Substitutions in a nanobody modelled against a Bacteroidota zinc-ribbon protein

The target was a transposase zinc-ribbon domain-containing protein from Bacteroidota, possibly a single domain of it: MDEIFKIFKDIDLEAIRGMFPREEDCLKFLAQQKWKDGFVCRKCGHRNYCEGRMPSSRRCTRCKHEESAKAHTIFHHCRLPLPEAFALASVICRNPGISSYELARNLNLRQMTCWKLRKKIEECQQLLEKTEL

The starting nanobody, numbered sequentially along its chain, was: QVQLQESGGGLVQAGGSLRLSCAKSGRTVKIYLMGWFRQAPGKEREFVAAILNNGLYTNYADSVKGRFTILRDKGMNTAYLQMNSLEPEDTAVYYCAANSTGSLEESGFSFWGQGTQVTVSS

Structure prediction before any mutation:
């Protein structure tokens, strides 16, 4: 997740929209970032996988547990289409301290939706700071 | 204006390797993606690979995935395409391209090099 926040902070919103115009583009990116050091099954620790049922998902070849690209990311259980969620995340990362009201106005989203994603981003960043060696 | 200069093309036997380089120069528009396209005789130009300016995201065409690696120098304006396990079907003119749009579509790339020939003999 740390590298995802760097990309969202450093890349302009228009370029983010250009990179991630479709759900599949977002899922491919999340999978690449989450599994850049290799796949490890969260249930049994096995490292071999095959393609899962959903785009960019991975299925453990030992225990058959399937993990989506969204799972264990800030986008897990997000109700927005991923391209919109990526745009929202980009604005949040580039503008620390922006209110959920301003986010909602700027992106034509509901304020609660913006607040929920902001909270997930903040919690994830705090966990990353605590797990540094 | 951004200028792109390719180098490293040539003749190589099937199964061989080749590294292409692309140097970016000129006054800056902010460039988010640098990448490679290729055009074989009688075919349309096709996407090969692209890398984000910070190196944290790469994208490959399915036909080259696992064989080609796109790289860049962090303090330098250079992208590389390492091509391994070359096949005769990889024979093409390879073009460096860059954009500020983030799009991987050919129409999203505003800056192009003149191309370098890669020929893979059987």
């Amino acid at each position: 997740m740390d590298e995802i926040f760097k990309i969202f902070k450093d890349i302009d919103l228009e370029a983010i929209r250009g990179m991630f115009p479709r759900e599949e583009d977002c899922l491919k990116f999340l999978a690449q970032q989450k599994w850049k050091d290799g796949f490890v099954c969260r249930k049994c620790g096995h490292r071999n996988y095959c393609e899962g049922r959903m785009p960019s998902s991975r299925r453990c070849t030992r225990c058959k547990h399937e993990e989506s690209a969204k799972a264990h990311t800030i986008f897990h259980h997000c109700r927005l289409p991923l391209p919109e969620a990526f745009a929202l995340a980009s604005v949040i990362c580039r503008n620390p301290g922006i209110s959920s009201y301003e986010l909602a106005r700027n992106l034509n989203l509901r304020q609660m939706t913006c607040w929920k994603l902001r909270k997930k981003i903040e919690e994830c960043q705090q966990l990353l700071e605590k797990t540094e060696l | 204006q951004v200028q792109l200069q390719e180098s490293g093309g040539g003749l190589v036997q099937a199964g061989g390797s080749l590294r292409l380089s692309c140097a970016k120069s000129g006054r800056t528009v902010k460039i988010y993606l640098m990448g490679w396209f290729r055009q074989a005789p009688g075919k349309e130009r096709e996407f090969v690979a692209a890398i984000l300016n910070n190196g944290l995201y790469t994208n490959y065409a399915d036909s080259v995935k696992g064989r080609f690696t796109i790289l860049r120098d962090k303090g330098m304006n250079t992208a590389y395409l390492q091509m391994n396990s070359l096949e005769p079907e990889d024979t093409a003119v390879y073009y460096c391209a860059a954009n500020s749009t983030g799009s991987l579509e050919e129409s999203g790339f505003s800056f192009w090099g003149q191309g370098t020939q890669v020929t893979v003999s059987s």

All structures and binding effects described here were predicted by computation, and none should be taken as an experimental finding.

The first candidate combined Y57H and N59R in CDR2 with G102M in CDR3, and the set severely compromised predicted affinity. In the parent, the best design so far, Y57 lay against target M19, F20, F29 and Q32, N59 hydrogen-bonded to target K28, and G102 grazed target A15, G18 and M19. The candidate could not be placed reliably. A smaller, more polar ring at 57 or an arginine facing a lysine could have been unfavorable, but the three effects were inseparable.

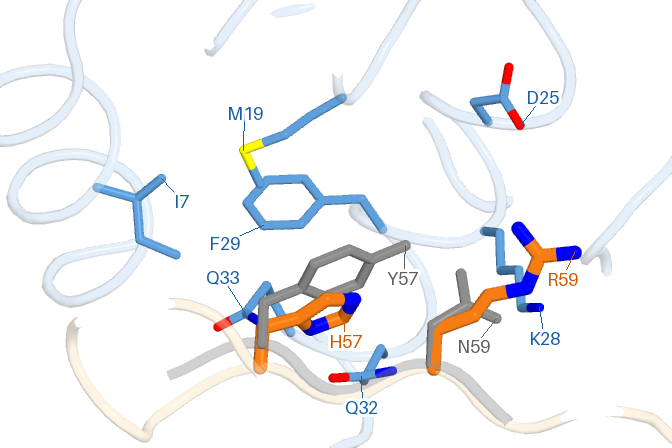
Y57H and N59R laid onto the parent's pose near target M19, K28, F29 and Q32, with old side chains gray, new ones orange and target residues blue. In every panel, a dashed line is a polar contact in that particular model; only those that persist from model to model count as bonds in the text.

When Y32M was applied to CDR1, predicted binding went down. The tyrosine had contacted target I11, D12 and A15 and hydrogen-bonded to D12, whereas methionine lay against D10 and I11 in a shifted pose. Binder K30 gained a salt bridge to target D10, and binder N54 and L104 reached target I7 and M19, respectively. These gains apparently did not offset the losses, which included binder L52's contact with target M19 and binder L56's contact with target K6 and backbone hydrogen bond to target Q33.

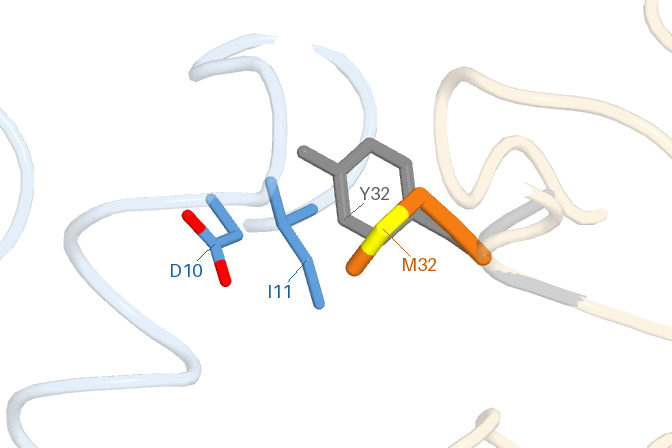
Y32M near target D10 and I11, with the old binder laid onto the new pose.

The CDR2 substitution N53S roughly matched the parent in the predictions and was not kept. Asparagine and serine each only brushed target I11, so exchanging these small polar residues probably altered little.

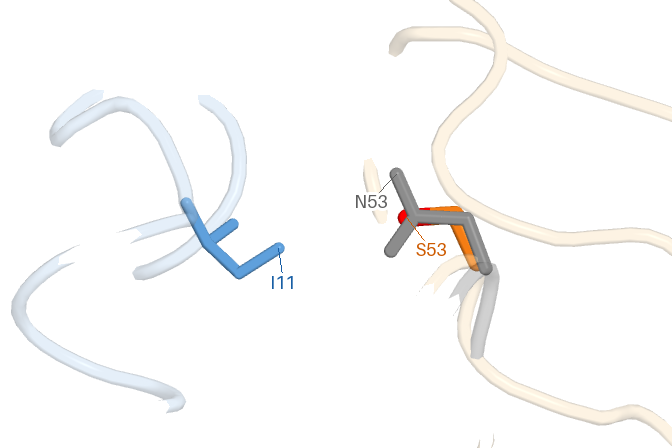
N53S beside target I11.

The binder was next changed by S103L in CDR3, and a large predicted impairment followed. Serine had made marginal contact with target G18 and M19, while leucine rested against G18. The contacts did not account for the loss, and closer packing alone was evidently no guarantee of improvement.

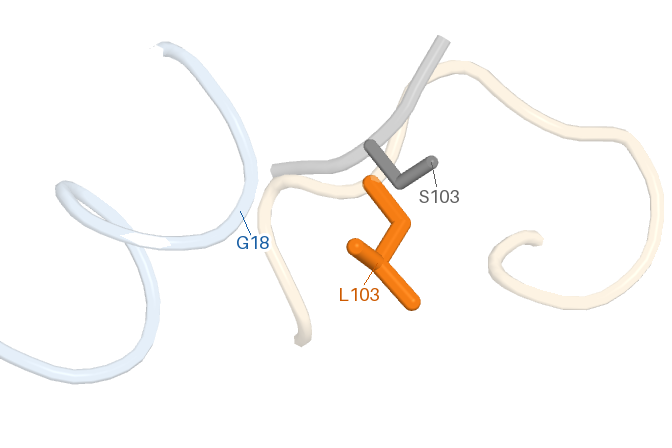
S103L beside target G18.

For the candidate carrying N54S, T58I and S103T, the result was a large loss of computed binding, with no dependable pose. In the parent's CDR2, N54 had lightly touched target I7 and D10, and T58 had formed a backbone hydrogen bond with target Q32. Isoleucine can in principle make the same backbone bond, and no single substitution could be blamed.

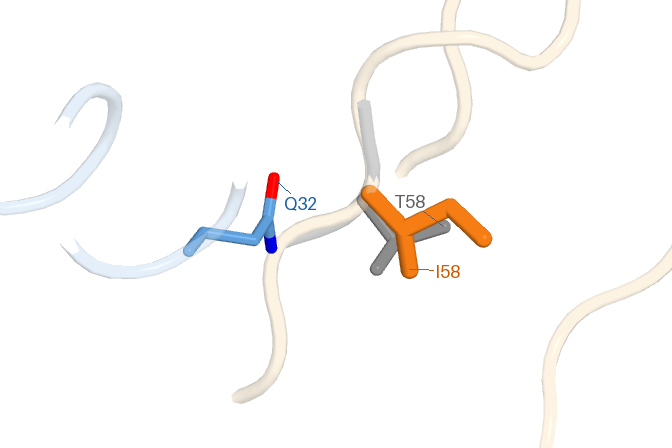
T58I beside target Q32.

The S103N candidate seemed, in the model, to bind far less strongly than the parent and yielded no credible pose. Although asparagine is polar like serine, it was not tolerated beside target G18 and M19, for reasons the serine's faint contacts did not reveal.

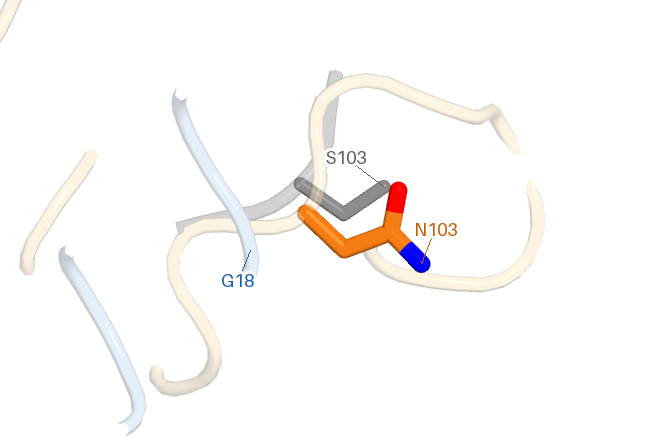
S103N beside target G18.

The S103R substitution boosted predicted affinity, and this candidate became the parent. Arginine settled against target G18, where serine had scarcely reached. A glycine leaves an open patch on a helix that a long, flexible side chain can cover. Leucine had also reached G18, however, so arginine's length or charge may have mattered in a way the contacts did not show.

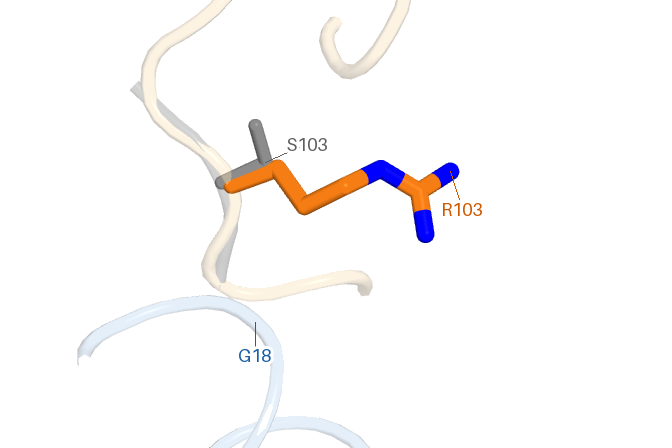
S103R beside target G18.

When Y32T, L52I and S100T were applied together, predicted binding went up, and all three were carried forward. In CDR1, T32 kept the contact with target A15 but gave up I11 and D12. In CDR2, I52 retained target I7 and M19 while losing I11, and position 100 in CDR3 still only skimmed target A15. Elsewhere, binder K30 and N54 gained hydrogen bonds to target D10, the former to its backbone, although K30 also approached the like-charged target R94. The smaller residue at 32 may have let these neighbors engage D10, but no substitution could be credited individually. The tyrosine's hydrogen bond to D12 was dispensable in this combination.

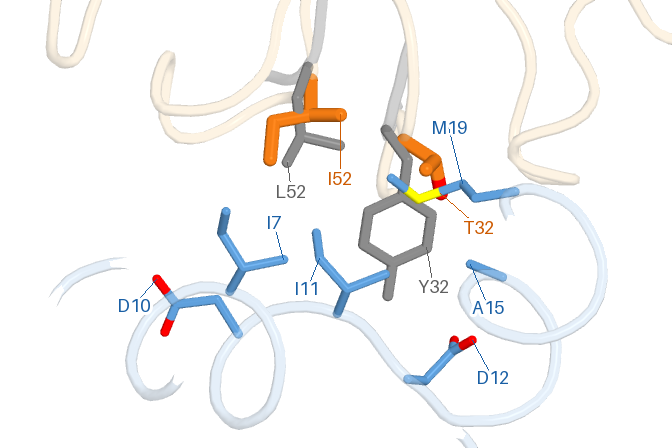
Y32T and L52I near target I7, D10, I11, D12, A15 and M19.

With Y57E, the candidate greatly underperformed the parent in the predictions and lacked a reliable pose. The tyrosine ring had covered target M19, F20, F29 and Q32, a largely hydrophobic patch. Glutamate would remove that aromatic surface and put a charge against nonpolar side chains, which plausibly explained the loss.

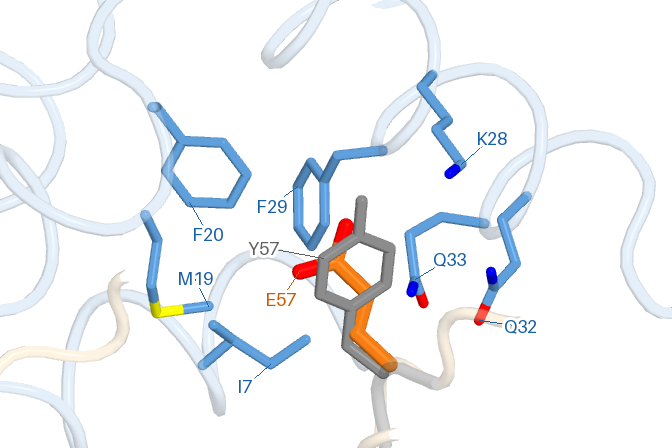
Y57E laid onto the parent's pose near target M19, F20, F29 and Q32.

The binder was then changed by L104W in CDR3. A predicted enhancement followed, making this the new parent. Leucine had made no persistent contact, whereas tryptophan lay against target M19 and hydrogen-bonded to its backbone. Binder Y57 ceased to contact M19 in turn. An indole offers both a broad nonpolar face and an NH donor, which probably suited the methionine's side chain and backbone together.

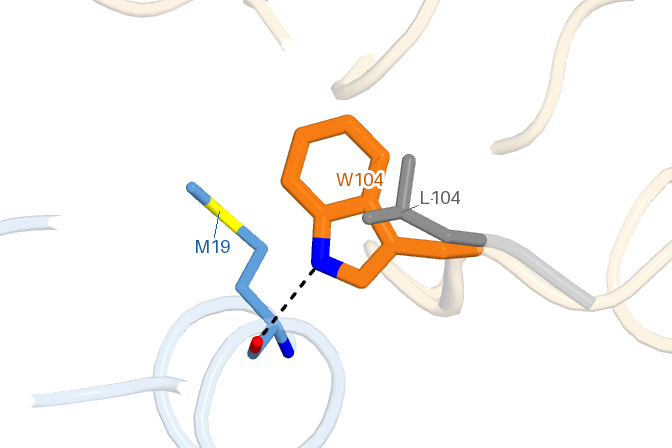
L104W beside target M19.

For K30R in CDR1, the result was approximate parity with the parent in computed binding, and lysine was retained. Both residues hydrogen-bonded to the backbone of target D10, suggesting that either long, basic donor could serve.

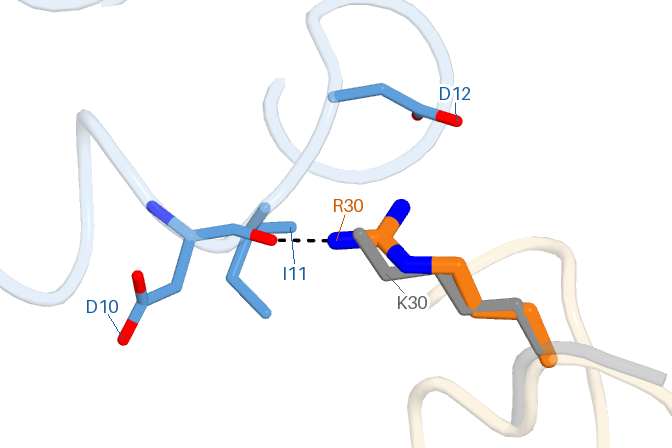
K30R near target D10, I11 and D12.

The W104N candidate appeared, in the model, to bind less strongly than the parent. Asparagine made no lasting contact, forfeiting both the packing on target M19 and the hydrogen bond to its backbone. Binder Y57 regained M19, evidently without compensating. Together with the leucine result, this suggested that the position needed tryptophan's reach, since neither a smaller nonpolar residue nor a smaller donor did as well.

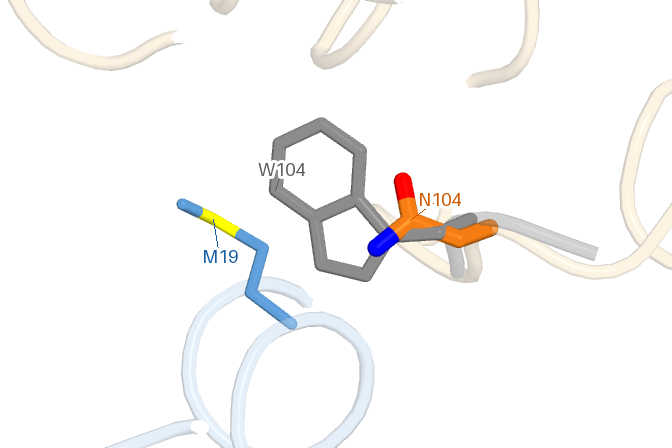
W104N beside target M19.

The E105D substitution in CDR3 spared predicted affinity and was not adopted. Neither acidic residue engaged the target consistently, so shortening the side chain presumably had little to disturb.

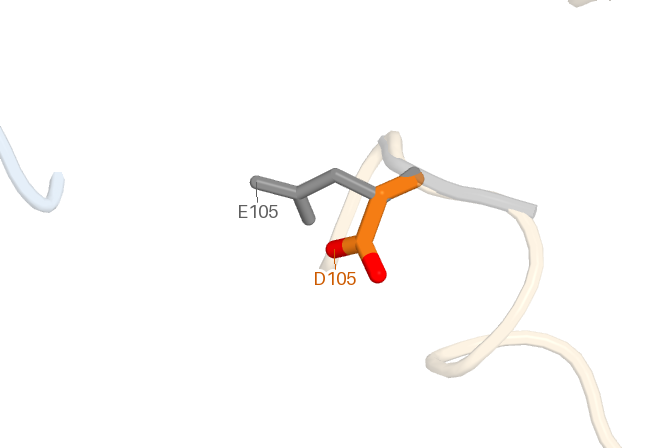
E105D, with no target residue close enough to be drawn.

When L56K was applied to CDR2, predicted binding stayed about flat, and leucine remained. Leucine had lain against target E3, K6 and I7, of which lysine kept only E3, while the backbone hydrogen bond to target Q33 persisted. Binder T32 gained contact with target M19, and binder N54 lost its hydrogen bond to target D10. These changes may have balanced, and the main-chain bond did not require leucine.

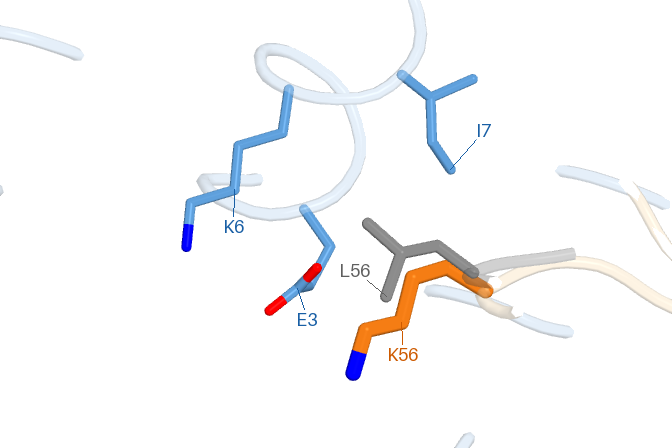
L56K near target E3, K6 and I7.

The set L56Y, T101Y and R103T underperformed the parent in the predictions. Y56 preserved all of leucine's contacts and added a hydrogen bond to target K6. In CDR3, Y101 rested on target E14, where threonine had only grazed E14, A15 and G18, but T103 largely withdrew from G18. Given the earlier gain from R103, losing arginine was a plausible cause, although the tyrosines were not tested separately.

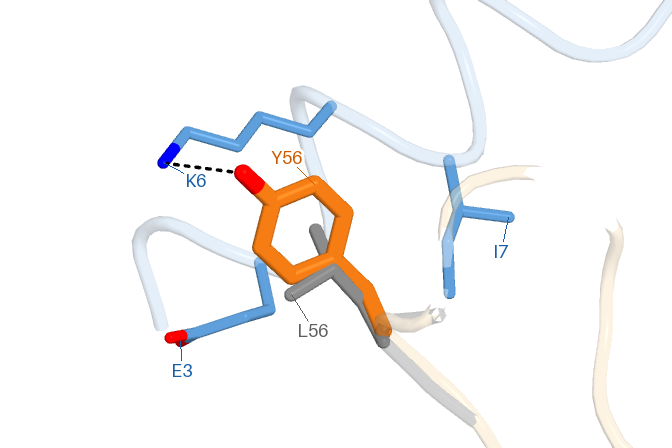
L56Y near target E3, K6 and I7.

The binder was changed by Y57V, N59Q and G102F, and what followed was severe predicted impairment, with no trustworthy pose. Valine could hardly span target F20, F29 and Q32 as tyrosine had, and the longer glutamine might have misplaced the hydrogen bond to target K28. Phenylalanine added bulk where glycine had skirted target A15, G18 and M19. Any of these could have contributed.

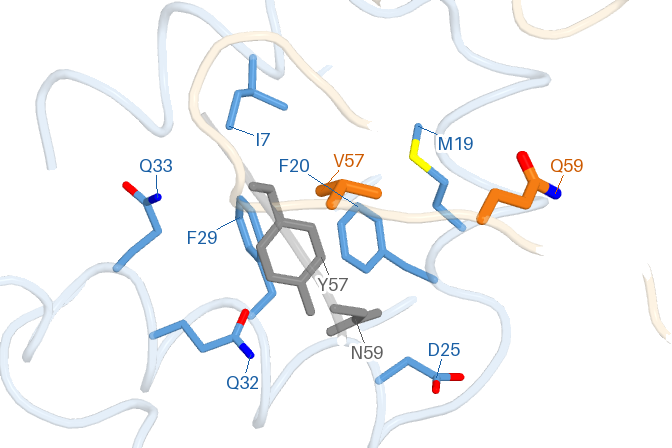
Y57V and N59Q near target M19, F20, D25, F29 and Q32.

With G102N alone, the candidate seemed in the model to bind far less strongly than the parent and again had no reliable pose. Glycine's slight contacts with target A15, G18 and M19 understated its apparent importance. There may have been no room for a side chain against this helix, or CDR3 may have needed a backbone conformation favored by glycine. Either reading also fitted the sets containing G102M and G102F.

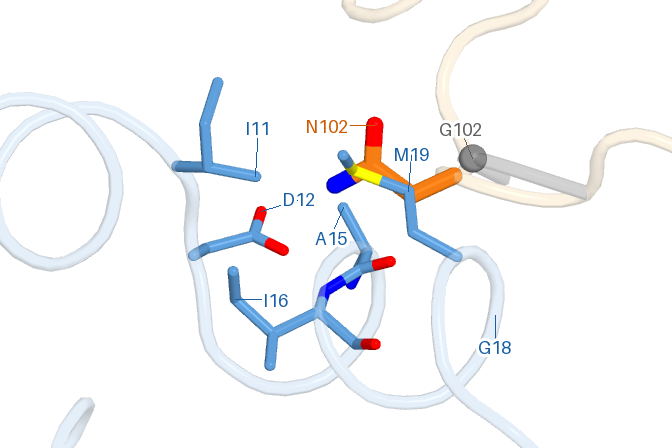
G102N laid onto the parent's pose near target A15, G18 and M19.

The best design overall carried Y32T, L52I, S100T, S103R and L104W. It was predicted to bind far better than the starting nanobody, through a confidently modelled interface, and its sequence was: QVQLQESGGGLVQAGGSLRLSCAKSGRTVKITLMGWFRQAPGKEREFVAAIINNGLYTNYADSVKGRFTILRDKGMNTAYLQMNSLEPEDTAVYYCAANTTGRWEESGFSFWGQGTQVTVSS

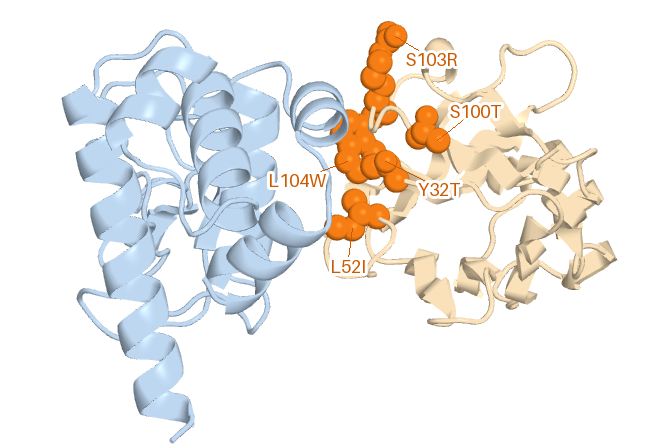
The final complex, with the target pale blue, the binder pale orange and the side chains that differ from the start shown as orange spheres.

On this largely helical target surface, the predictions favored a nonpolar core supplied by CDR2, with an aromatic residue, Y57, on target F20, F29 and Q32, and an aliphatic one, I52, on target I7 and M19. Around it lay hydrogen bonds from binder K30 and N54 to target D10, from the binder L56 backbone to target Q33, from binder T58 to target Q32, and from binder N59 to target K28. A small T32 on target A15 was favored in combination with I52 and T100. In CDR3, the predictions favored glycine at 102, arginine at 103 over target G18, and tryptophan at 104 against target M19. Binder positions 30, 53, 56 and 105 tolerated the single substitutions tried. The predictions argued against glutamate at 57, methionine at 32, leucine or asparagine at 103 and smaller residues at 104, and more tentatively against any loss of Y57 or any side chain at 102.